The target was a GIY-YIG nuclease family protein from unclassified Nitrospirota, possibly a single domain of it.

Target sequence: MSGPYNLKYIHLFVTEVSPGGYILSRNGRMADRVGRADHNLADDLHREAAQGKYRYFWFEYTPSAAAAYGLECAWYHRYHPTDNPEHPSGPLGTESACPVKGCQVVTVLQPRG

Starting antibody Fv, numbered sequentially along its heavy (H:) and light (L:) chains: VH: EVQLEQSGAELMKPGASVKISCKATGYTFKSYFIEWIKQRPGHSLEWIGEIIPGSGTAYYNEKVKGKVTFTADASSNTAYMQLSSLTSEDSAVYYCAREGRRGIYWGQGTTLTVSS VL: DIELTQSPATLSVTPGDSVSLSCRASQSIGKMLHWYQQKSHESPRLLIKYATTLVSGIPSRFSGSGSGTDFTLSINSVETEDFGVYFCQQIESDEPTFGGGTKLDIK

A model of the two together, with the target as the first chain:
């Protein structure tokens, strides 16, 4: 896990087009929000930055969207972020179960329409 | 391509106020901080502060507290810096800038001259 | 505030000389340092990011080294276009600061 960094420096630190997980913080010490990118971590971080709610981030690249979801779940359960009231949902078009021991959350494919 | 185009040079009297603009093109304006930087003649660069255009949240150097106000207008992709109660110490080139893969994308600078 | 001290203040050289410019931070900043070139009446141009990474499009005669508190910008075989002022900038803190600059003059 790399960070904390100020959100104005996404392009300096997030240099790969890759899935991954991220943690957002107002003070650089507490995990206020967790999330993931299924495709390009920098894009998702820039969307978060635009909200103006957070000043700092940590991140980690993953080899896939499924791995990013696992990381997001792990951080959700570990840090209990106040700005995530609900358990993370998995990538669209996939079946994903939370990998954390004792968690029964399963994201299943949903028909469109 | 990322470009930041600043308003033109200003000649002002002491005690007046001035508003410098920074129009952004080539990227999603709301998603990137706009930095403001001052450079007096023959001196180094001095960070004034920054604004998050998407929310209007701004951070200021403590040294400019009460002197400077940042705003942004998302409909015109333009950030603004207003300086109040001008003195000769405010005479400088002012840059807007945005962080990116090349470090910082800089505006061309706006020269402010405060003279009686 | 993290202070950056650049030395020397002025360096006079002949084209073809090789030079090193120093930037010293008042506390460890890891590799969180940029180097800029500024020519008269121009905005700064980024040369080196993150202490050692050469920016795309910058001539390979420029290089950066160091970490922690001591940083060096090196120019191998100075060309006439390289004259100007060089600044370091730390990006470790939320409020970045700049060094006082080193002026590179033709002898």
């Amino acid at each position: 896990m790399s960070g904390p960094y100020n959100l104005k420096y996404i392009h300096l630190f997030v240099t790969e087009v890759s899935p991954g997980g991220y943690i957002l913080s107002r003070n650089g010490r507490m995990a206020d929000r967790v999330g993931r990118a299924d495709h390009n971590l920098a894009d998702d971080l820039h969307r978060e930055a635009a909200q103006g709610k957070y000043r700092y981030f940590w991140f980690e690249y993953t080899p896939s969207a499924a791995a990013a979801y696992g990381l997001e779940c792990a951080w959700y359960h570990r840090y209990h972020p106040t700005d995530n009231p609900e358990h993370p949902s998995g990538p669209l078009g996939t079946e994903s179960a939370c990998p954390v021991k004792g968690c029964q959350v399963v994201t299943v494919l949903q028909p469109r329409g | 391509e990322v470009q930041l185009e600043q308003s033109g040079a200003e000649l002002m009297k002491p005690g007046a106020s001035v508003k410098i603009s920074c129009k952004a093109t080539g990227y999603t304006f709301k998603s990137y901080f706009i930095e403001w930087i001052k450079q007096r003649p023959g001196h180094s660069l001095e960070w004034i502060g920054e604004i998050i255009p998407g929310s209007g949240t701004a951070y200021y150097n403590e040294k400019v507290k009460g002197k400077v106000t940042f705003t942004a207008d998302a409909s015109s992709n333009t950030a603004y810096m207003q300086l109040s109660s001008l003195t000769s110490e405010d005479s400088a080139v002012y840059y807007c800038a945005r962080e990116g893969r090349r470090g910082i994308y800089w505006g061309q600078g706006t020269t402010l001259t405060v003279s009686s | 505030d993290i202070e950056l001290t650049q030395s020397p203040a002025t360096l006079s050289v002949t084209p073809g000389d090789s030079v090193s410019l120093s930037c010293r931070a008042s506390q460890s900043i890891g590799k969180m340092l940029h180097w800029y070139q500024q020519k008269s009446h121009e905005s700064p141009r980024l040369l080196i990011k993150y202490a050692t990474t050469l920016v795309s499009g910058i001539p390979s005669r420029f290089s950066g080294s160091g970490s922690g508190t001591d940083f060096t910008l090196s120019i191998n075989s100075v060309e006439t276009e390289d004259f100007g002022v060089y600044f370091c900038q730390q990006i470790e803190s939320d409020e970045p600061t700049f060094g006082g600059g080193t002026k590179l003059d033709i002898k």

All the structures and outcomes here came from computation, and none was measured.

## Mutant 1: H:31

We begin in CDR-H1, with S to Y at position H:31. This mutant outperformed the starting design in silico. The serine had rested against the target's H46, whereas tyrosine also reached R47 and A50, so the broad ring probably helped by covering more of that helix. Nearby, H:S55 gained contact with the target's Q51, although H:Y32 lost its hydrogen bond to H46. This became the parent, the design on which further edits were made.

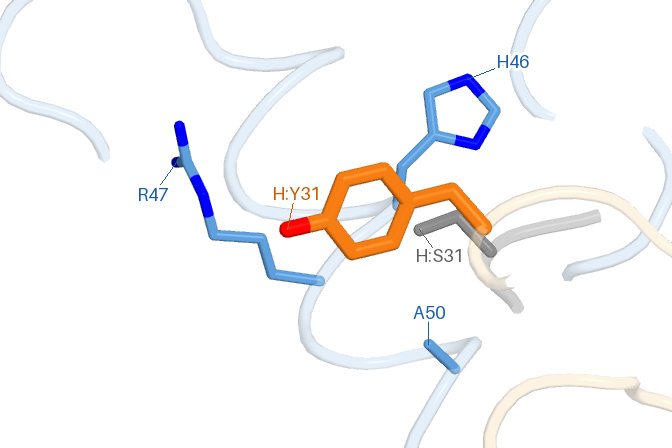
S to Y at H:31 beside the target's H46, R47 and A50, with the old side chain gray, the new one orange and the target's residues blue. Each close-up shows one of several predicted models, with close polar atoms joined by dashes; the text goes by what most predictions agree on, which may be fewer bonds.

## Mutant 2: H:32 and H:57

Next came Y to F at position H:32 and T to A at H:57, a pair predicted to impair binding. Phenylalanine lay against the target's H11 and H46 but lacked the hydroxyl for tyrosine's hydrogen bond to H11. In CDR-H2, alanine gave up a faint contact with the target's G52, and H:S55 slipped off Q51. Any of these losses could have mattered.

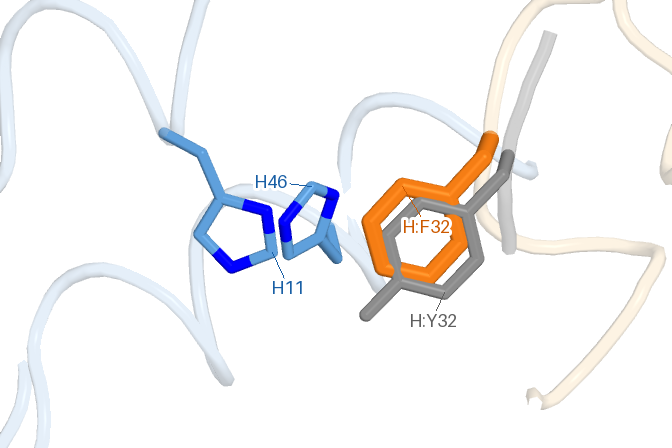
Y to F at H:32, with the target's H11 and H46.

## Mutant 3: H:35 and H:57

With E to D at position H:35 and T to Y at H:57, the mutant underperformed in silico. The shorter acid kept the salt bridge to the target's K8, and tyrosine only grazed G52, as threonine had. The contacts offered no clear explanation, and the parent stayed.

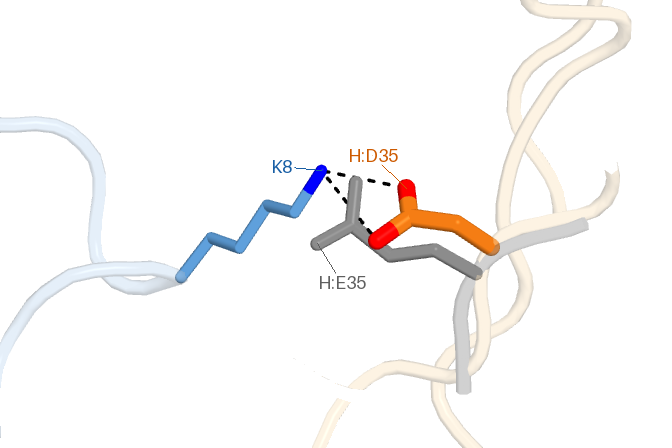
E to D at H:35, with the target's K8.

## Mutant 4: H:55, H:100 and L:94

This mutant combined S to K at position H:55, G to N at H:100 and D to N at L:94. It was expected to hurt badly, and the complex could not be modelled reliably.

In the parent, H:S55 had met the target's Q51 and shared a backbone hydrogen bond with A50, while H:G100 had only brushed H11. L:D94, in CDR-L3, had hydrogen-bonded to the target's N6, K8 and Y56 and formed a salt bridge with R55. Neutral asparagine cannot make that bridge, a plausible cost, though no edit was tested alone.

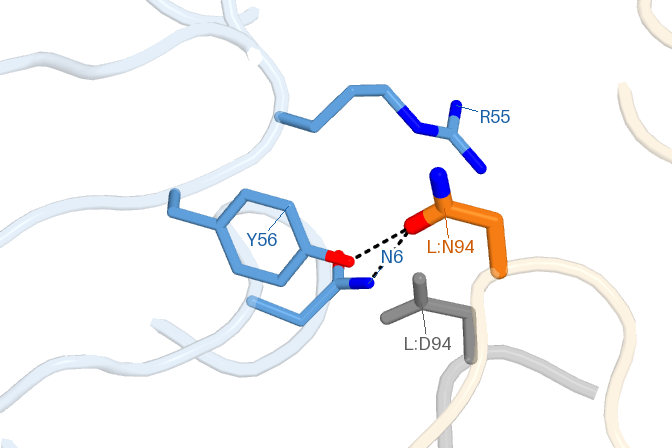
D to N at L:94, with the target's N6, R55 and Y56.

## Mutant 5: H:31 and H:52

Here we had Y to R at position H:31 and I to T at H:52. The prediction was for impaired binding. Arginine found a salt bridge with the target's D43 but abandoned H46, R47 and A50. Threonine kept isoleucine's contact with A50 and added G52, while H:S55 lost its hold on A50 and Q51. An exposed charge pair may have been poor compensation for covering the helix.

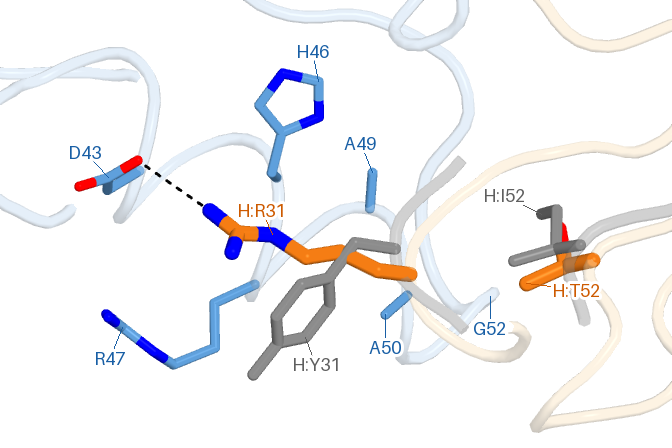
Y to R at H:31 and I to T at H:52, with the target's D43, H46, R47, A50 and G52.

## Mutant 6: H:57, H:100 and L:91

The edits were T to I at position H:57, G to D at H:100 and I to V at L:91. Together they underperformed the parent by a wide margin in silico. The heavy-chain positions remained at the fringe of the target's G52 and H11. Valine traded isoleucine's packing against the target's Y9 for a backbone hydrogen bond, and L:M32 lost F13. Poorer cover of those aromatic rings may have contributed, as may the new charge in CDR-H3.

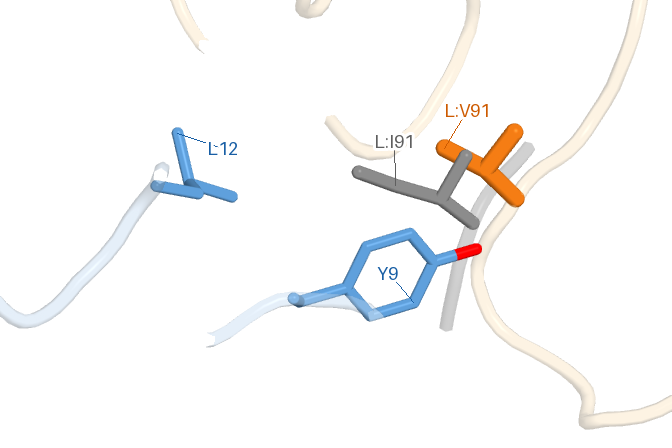
I to V at L:91, with the target's Y9 and L12.

## Mutant 7: L:50

A single edit in CDR-L2, Y to W at position L:50, left predicted binding about unchanged. Both rings lay against the target's L12 and F13, but tryptophan dropped tyrosine's hydrogen bond to the L12 backbone. Perhaps the larger ring made up for it, or the bond was worth little. The parent kept its tyrosine.

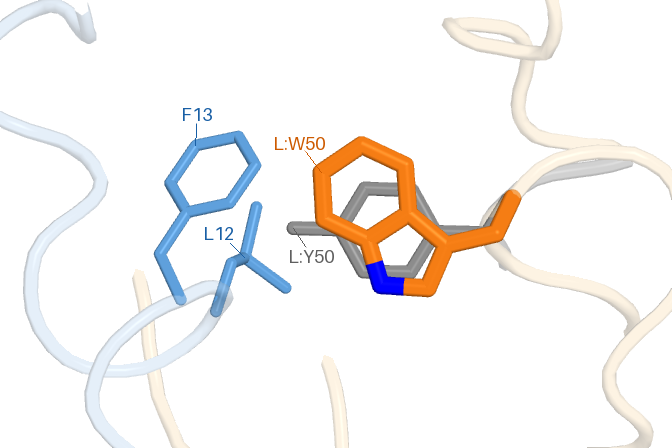
Y to W at L:50, with the target's L12 and F13.

## Mutant 8: H:32, H:101 and L:94

Now take Y to K at position H:32, R to Q at H:101 and D to I at L:94. These were predicted to impair binding severely. Lysine hydrogen-bonded to the target's H11 and H46, and glutamine kept arginine's contact with H11, although H:S55 lost Q51. Isoleucine still leaned on the target's R55 and Y56, but the aspartate's salt bridge and hydrogen bonds were gone. Placing a hydrocarbon in that polar site seemed the likeliest cost.

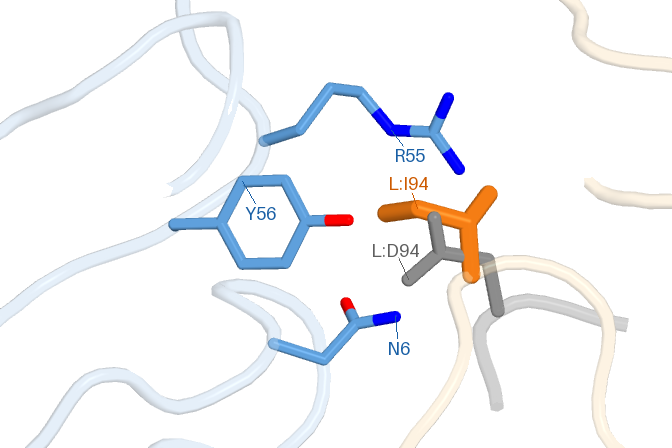
D to I at L:94, with the target's N6, R55 and Y56.

## Mutant 9: H:30 and H:99

K to R at position H:30, paired with E to P at H:99, was expected to hurt. Arginine, like lysine, scarcely reached the target's A50. In CDR-H3, proline sat against the target's H11, whereas glutamate had sat against Y9. Proline removes a charge and constrains the backbone, either of which might have been unfavorable here.

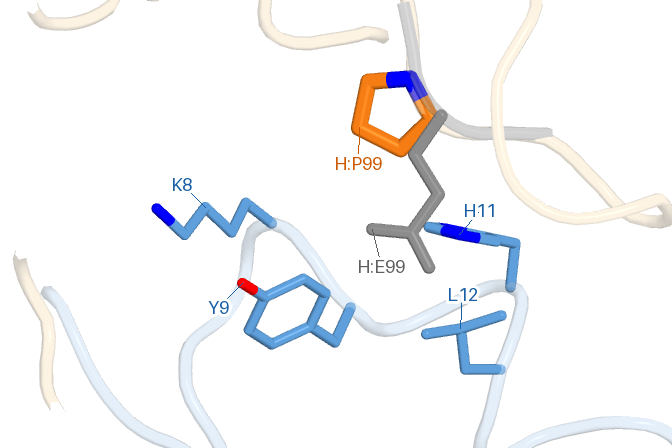
E to P at H:99, with the target's K8, Y9, H11 and L12.

## Mutant 10: H:52

On its own, I to L at position H:52 underperformed heavily in silico. Both isomers touched the target's A50, and the contact lost was between H:S55 and Q51. That hardly explained so large an effect. One possibility is that isoleucine, which branches closer to the backbone, held CDR-H2 in a shape that suited the end of the target's helix.

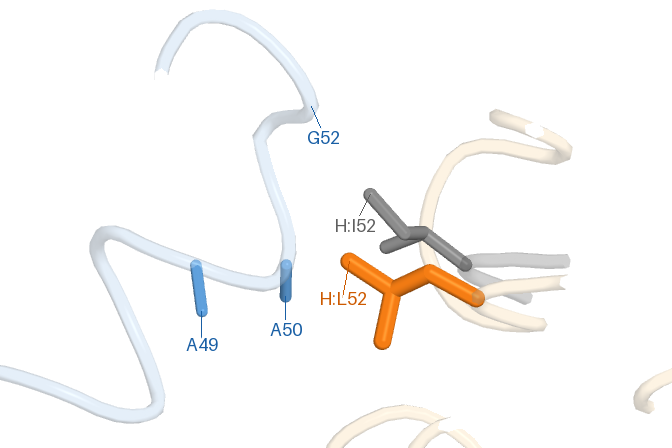
I to L at H:52, with the target's A49, A50 and G52.

## Mutant 11: H:31, H:55 and L:92

This mutant carried Y to N at position H:31, S to A at H:55 and E to S at L:92, and it was predicted to impair binding. Asparagine reached the target's H46 but missed R47 and A50, much like the original serine. Alanine lost the backbone hydrogen bond to A50 and only skimmed Q51. Neither residue at L:92 engaged the target consistently. New contacts from H:E35 to K8 and from H:T57 to G52 apparently could not offset a looser fit along the helix.

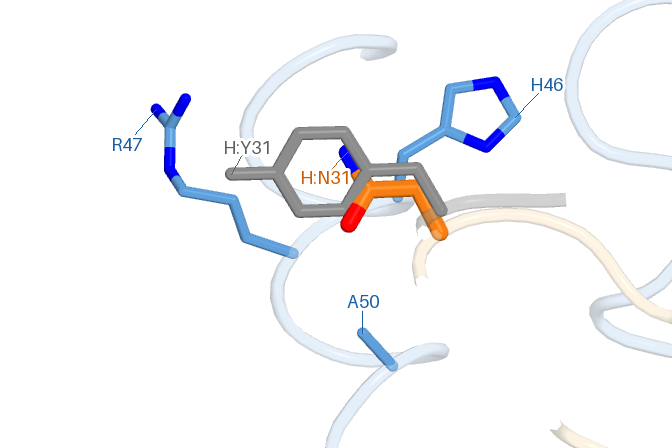
Y to N at H:31, with the target's H46, R47 and A50.

## Mutant 12: H:50, H:98 and H:101

Then came E to Q at position H:50, R to L at H:98 and R to Q at H:101. The set was expected to hurt greatly, and it yielded no trustworthy binding arrangement. In the parent, H:E50 had formed a salt bridge with the target's K8, which glutamine cannot reproduce, and H:R101 had touched H11. H:R98 had no lasting target contact but may have supported CDR-H3.

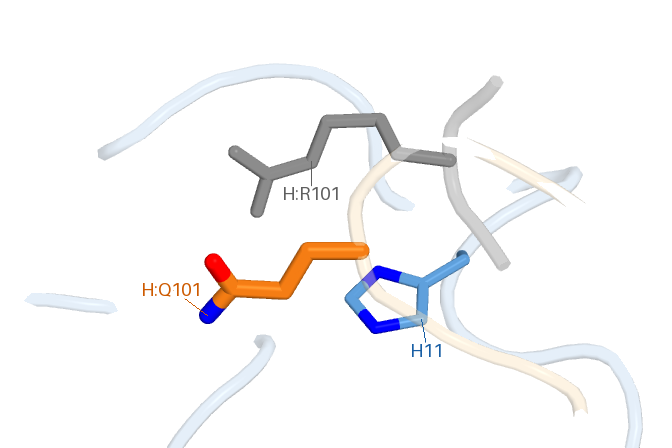
R to Q at H:101, laid onto the parent's pose, with the target's H11.

## Mutant 13: H:57, H:59 and H:98

The combination of T to D at position H:57, Y to W at H:59 and R to Y at H:98 greatly underperformed in silico. Its placement on the target was too uncertain to read contacts from. The parent's H:T57 had grazed the target's G52, and H:Y59 had lain against R55 on a strand. A bulkier ring might have fitted poorly there, though the loss of H:R98, shared with the previous mutant, was also a suspect.

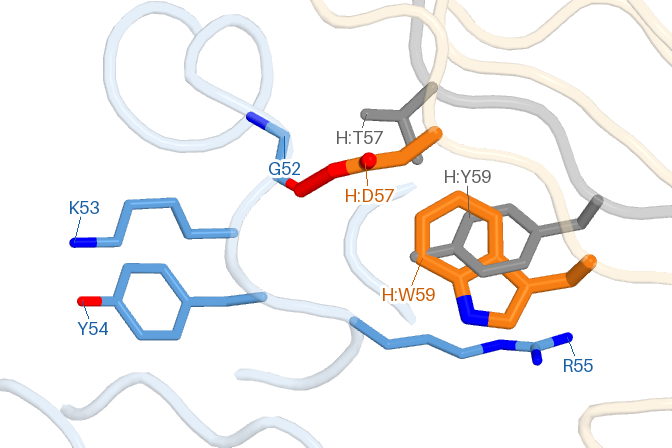
T to D at H:57 and Y to W at H:59, with the target's G52, K53, Y54 and R55.

## Mutant 14: H:33, H:54 and H:101

Consider F to Y at position H:33, G to K at H:54 and R to P at H:101. These were predicted to improve binding. Tyrosine preserved the ring's contacts with the target's L7 and K8. Lysine settled against A50, which glycine had hardly reached, while proline touched H11 more lightly than arginine had. Fuller helix coverage or a stiffer CDR-H3 could have helped, but the contributions could not be separated. All three edits passed into the new parent.

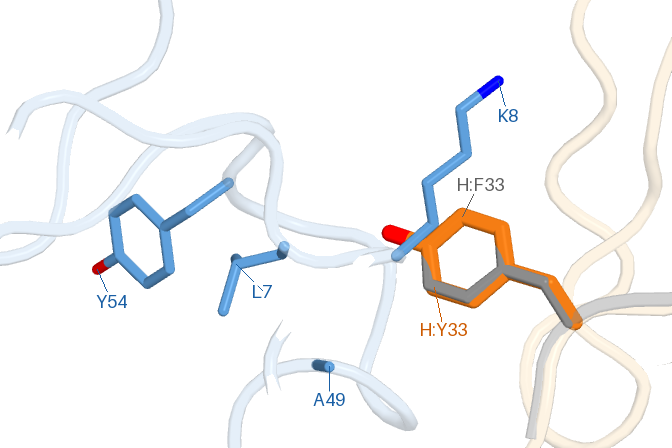
F to Y at H:33, with the target's L7, K8, A49 and Y54.

## Mutant 15: H:100 and L:50

With G to H at position H:100 and Y to K at L:50, the mutant outperformed its parent in silico. Histidine only brushed the target's H11, losing the backbone hydrogen bond glycine had made in this parent. Lysine exchanged tyrosine's contact with the target's F13 for a hydrogen bond to the L12 backbone, a natural partner for its amino group. Meanwhile, H:E35 lost its salt bridge to K8 and H:E99 left Y9. These contacts did not readily explain the gain, but both edits were kept.

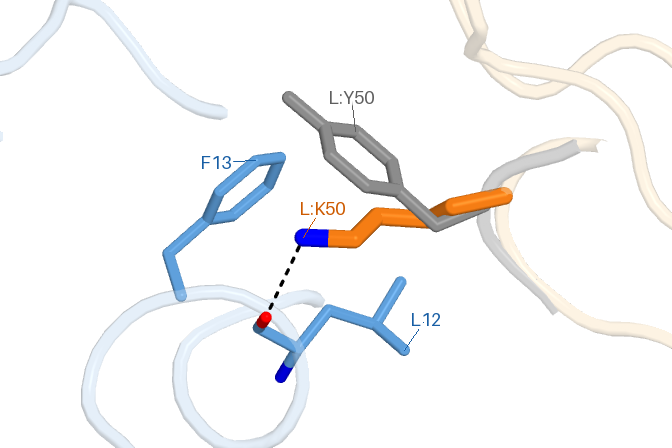
Y to K at L:50, with the target's L12 and F13.

## What the predictions favored

The best design overall was mutant 15, carrying H:Y31, H:Y33, H:K54, H:H100, H:P101 and L:K50. It far outperformed the starting design in silico, with a confidently modelled interface.

Final sequence: VH: EVQLEQSGAELMKPGASVKISCKATGYTFKYYYIEWIKQRPGHSLEWIGEIIPKSGTAYYNEKVKGKVTFTADASSNTAYMQLSSLTSEDSAVYYCAREHPRGIYWGQGTTLTVSS VL: DIELTQSPATLSVTPGDSVSLSCRASQSIGKMLHWYQQKSHESPRLLIKKATTLVSGIPSRFSGSGSGTDFTLSINSVETEDFGVYFCQQIESDEPTFGGGTKLDIK

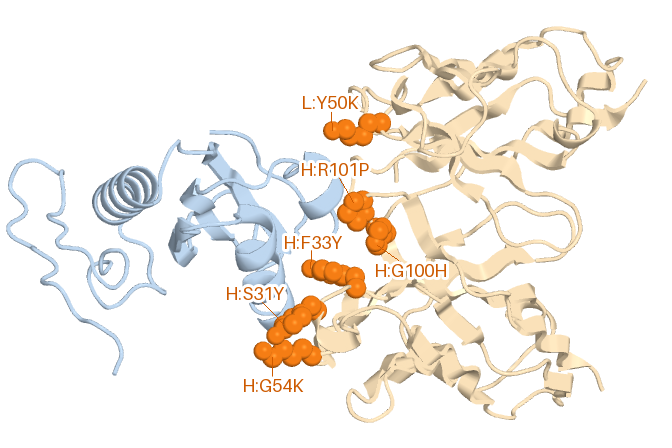
The whole final complex, with the target pale blue, the binder pale orange and side chains that differ from the start as orange spheres.

Along the target's helix from H46 to Q51, the predictions favored close coverage: a broad tyrosine at H:31, the only gain isolated by a single edit, and isoleucine at H:52. H:Y32, H:K54 and H:S55 completed that surface.

At the target's K8 and R55, they favored acids supported by rings, with H:E50 and H:Y33 meeting K8, and L:D94 and H:Y59 meeting R55. Around the target's Y9 to F13, the best design used hydrophobic contacts from L:I91, L:M32 and H:P101, with hydrogen bonds from H:E99 and L:K50. Position L:50 appeared flexible, accepting either ring or lysine.

The clearest thing to avoid was leucine at H:52. On the weaker evidence of combined edits, the predictions also argued against removing the charge at H:50 or L:94, replacing H:R98, H:Y31 or H:Y32, and loosening the contact between H:S55 and the target's Q51.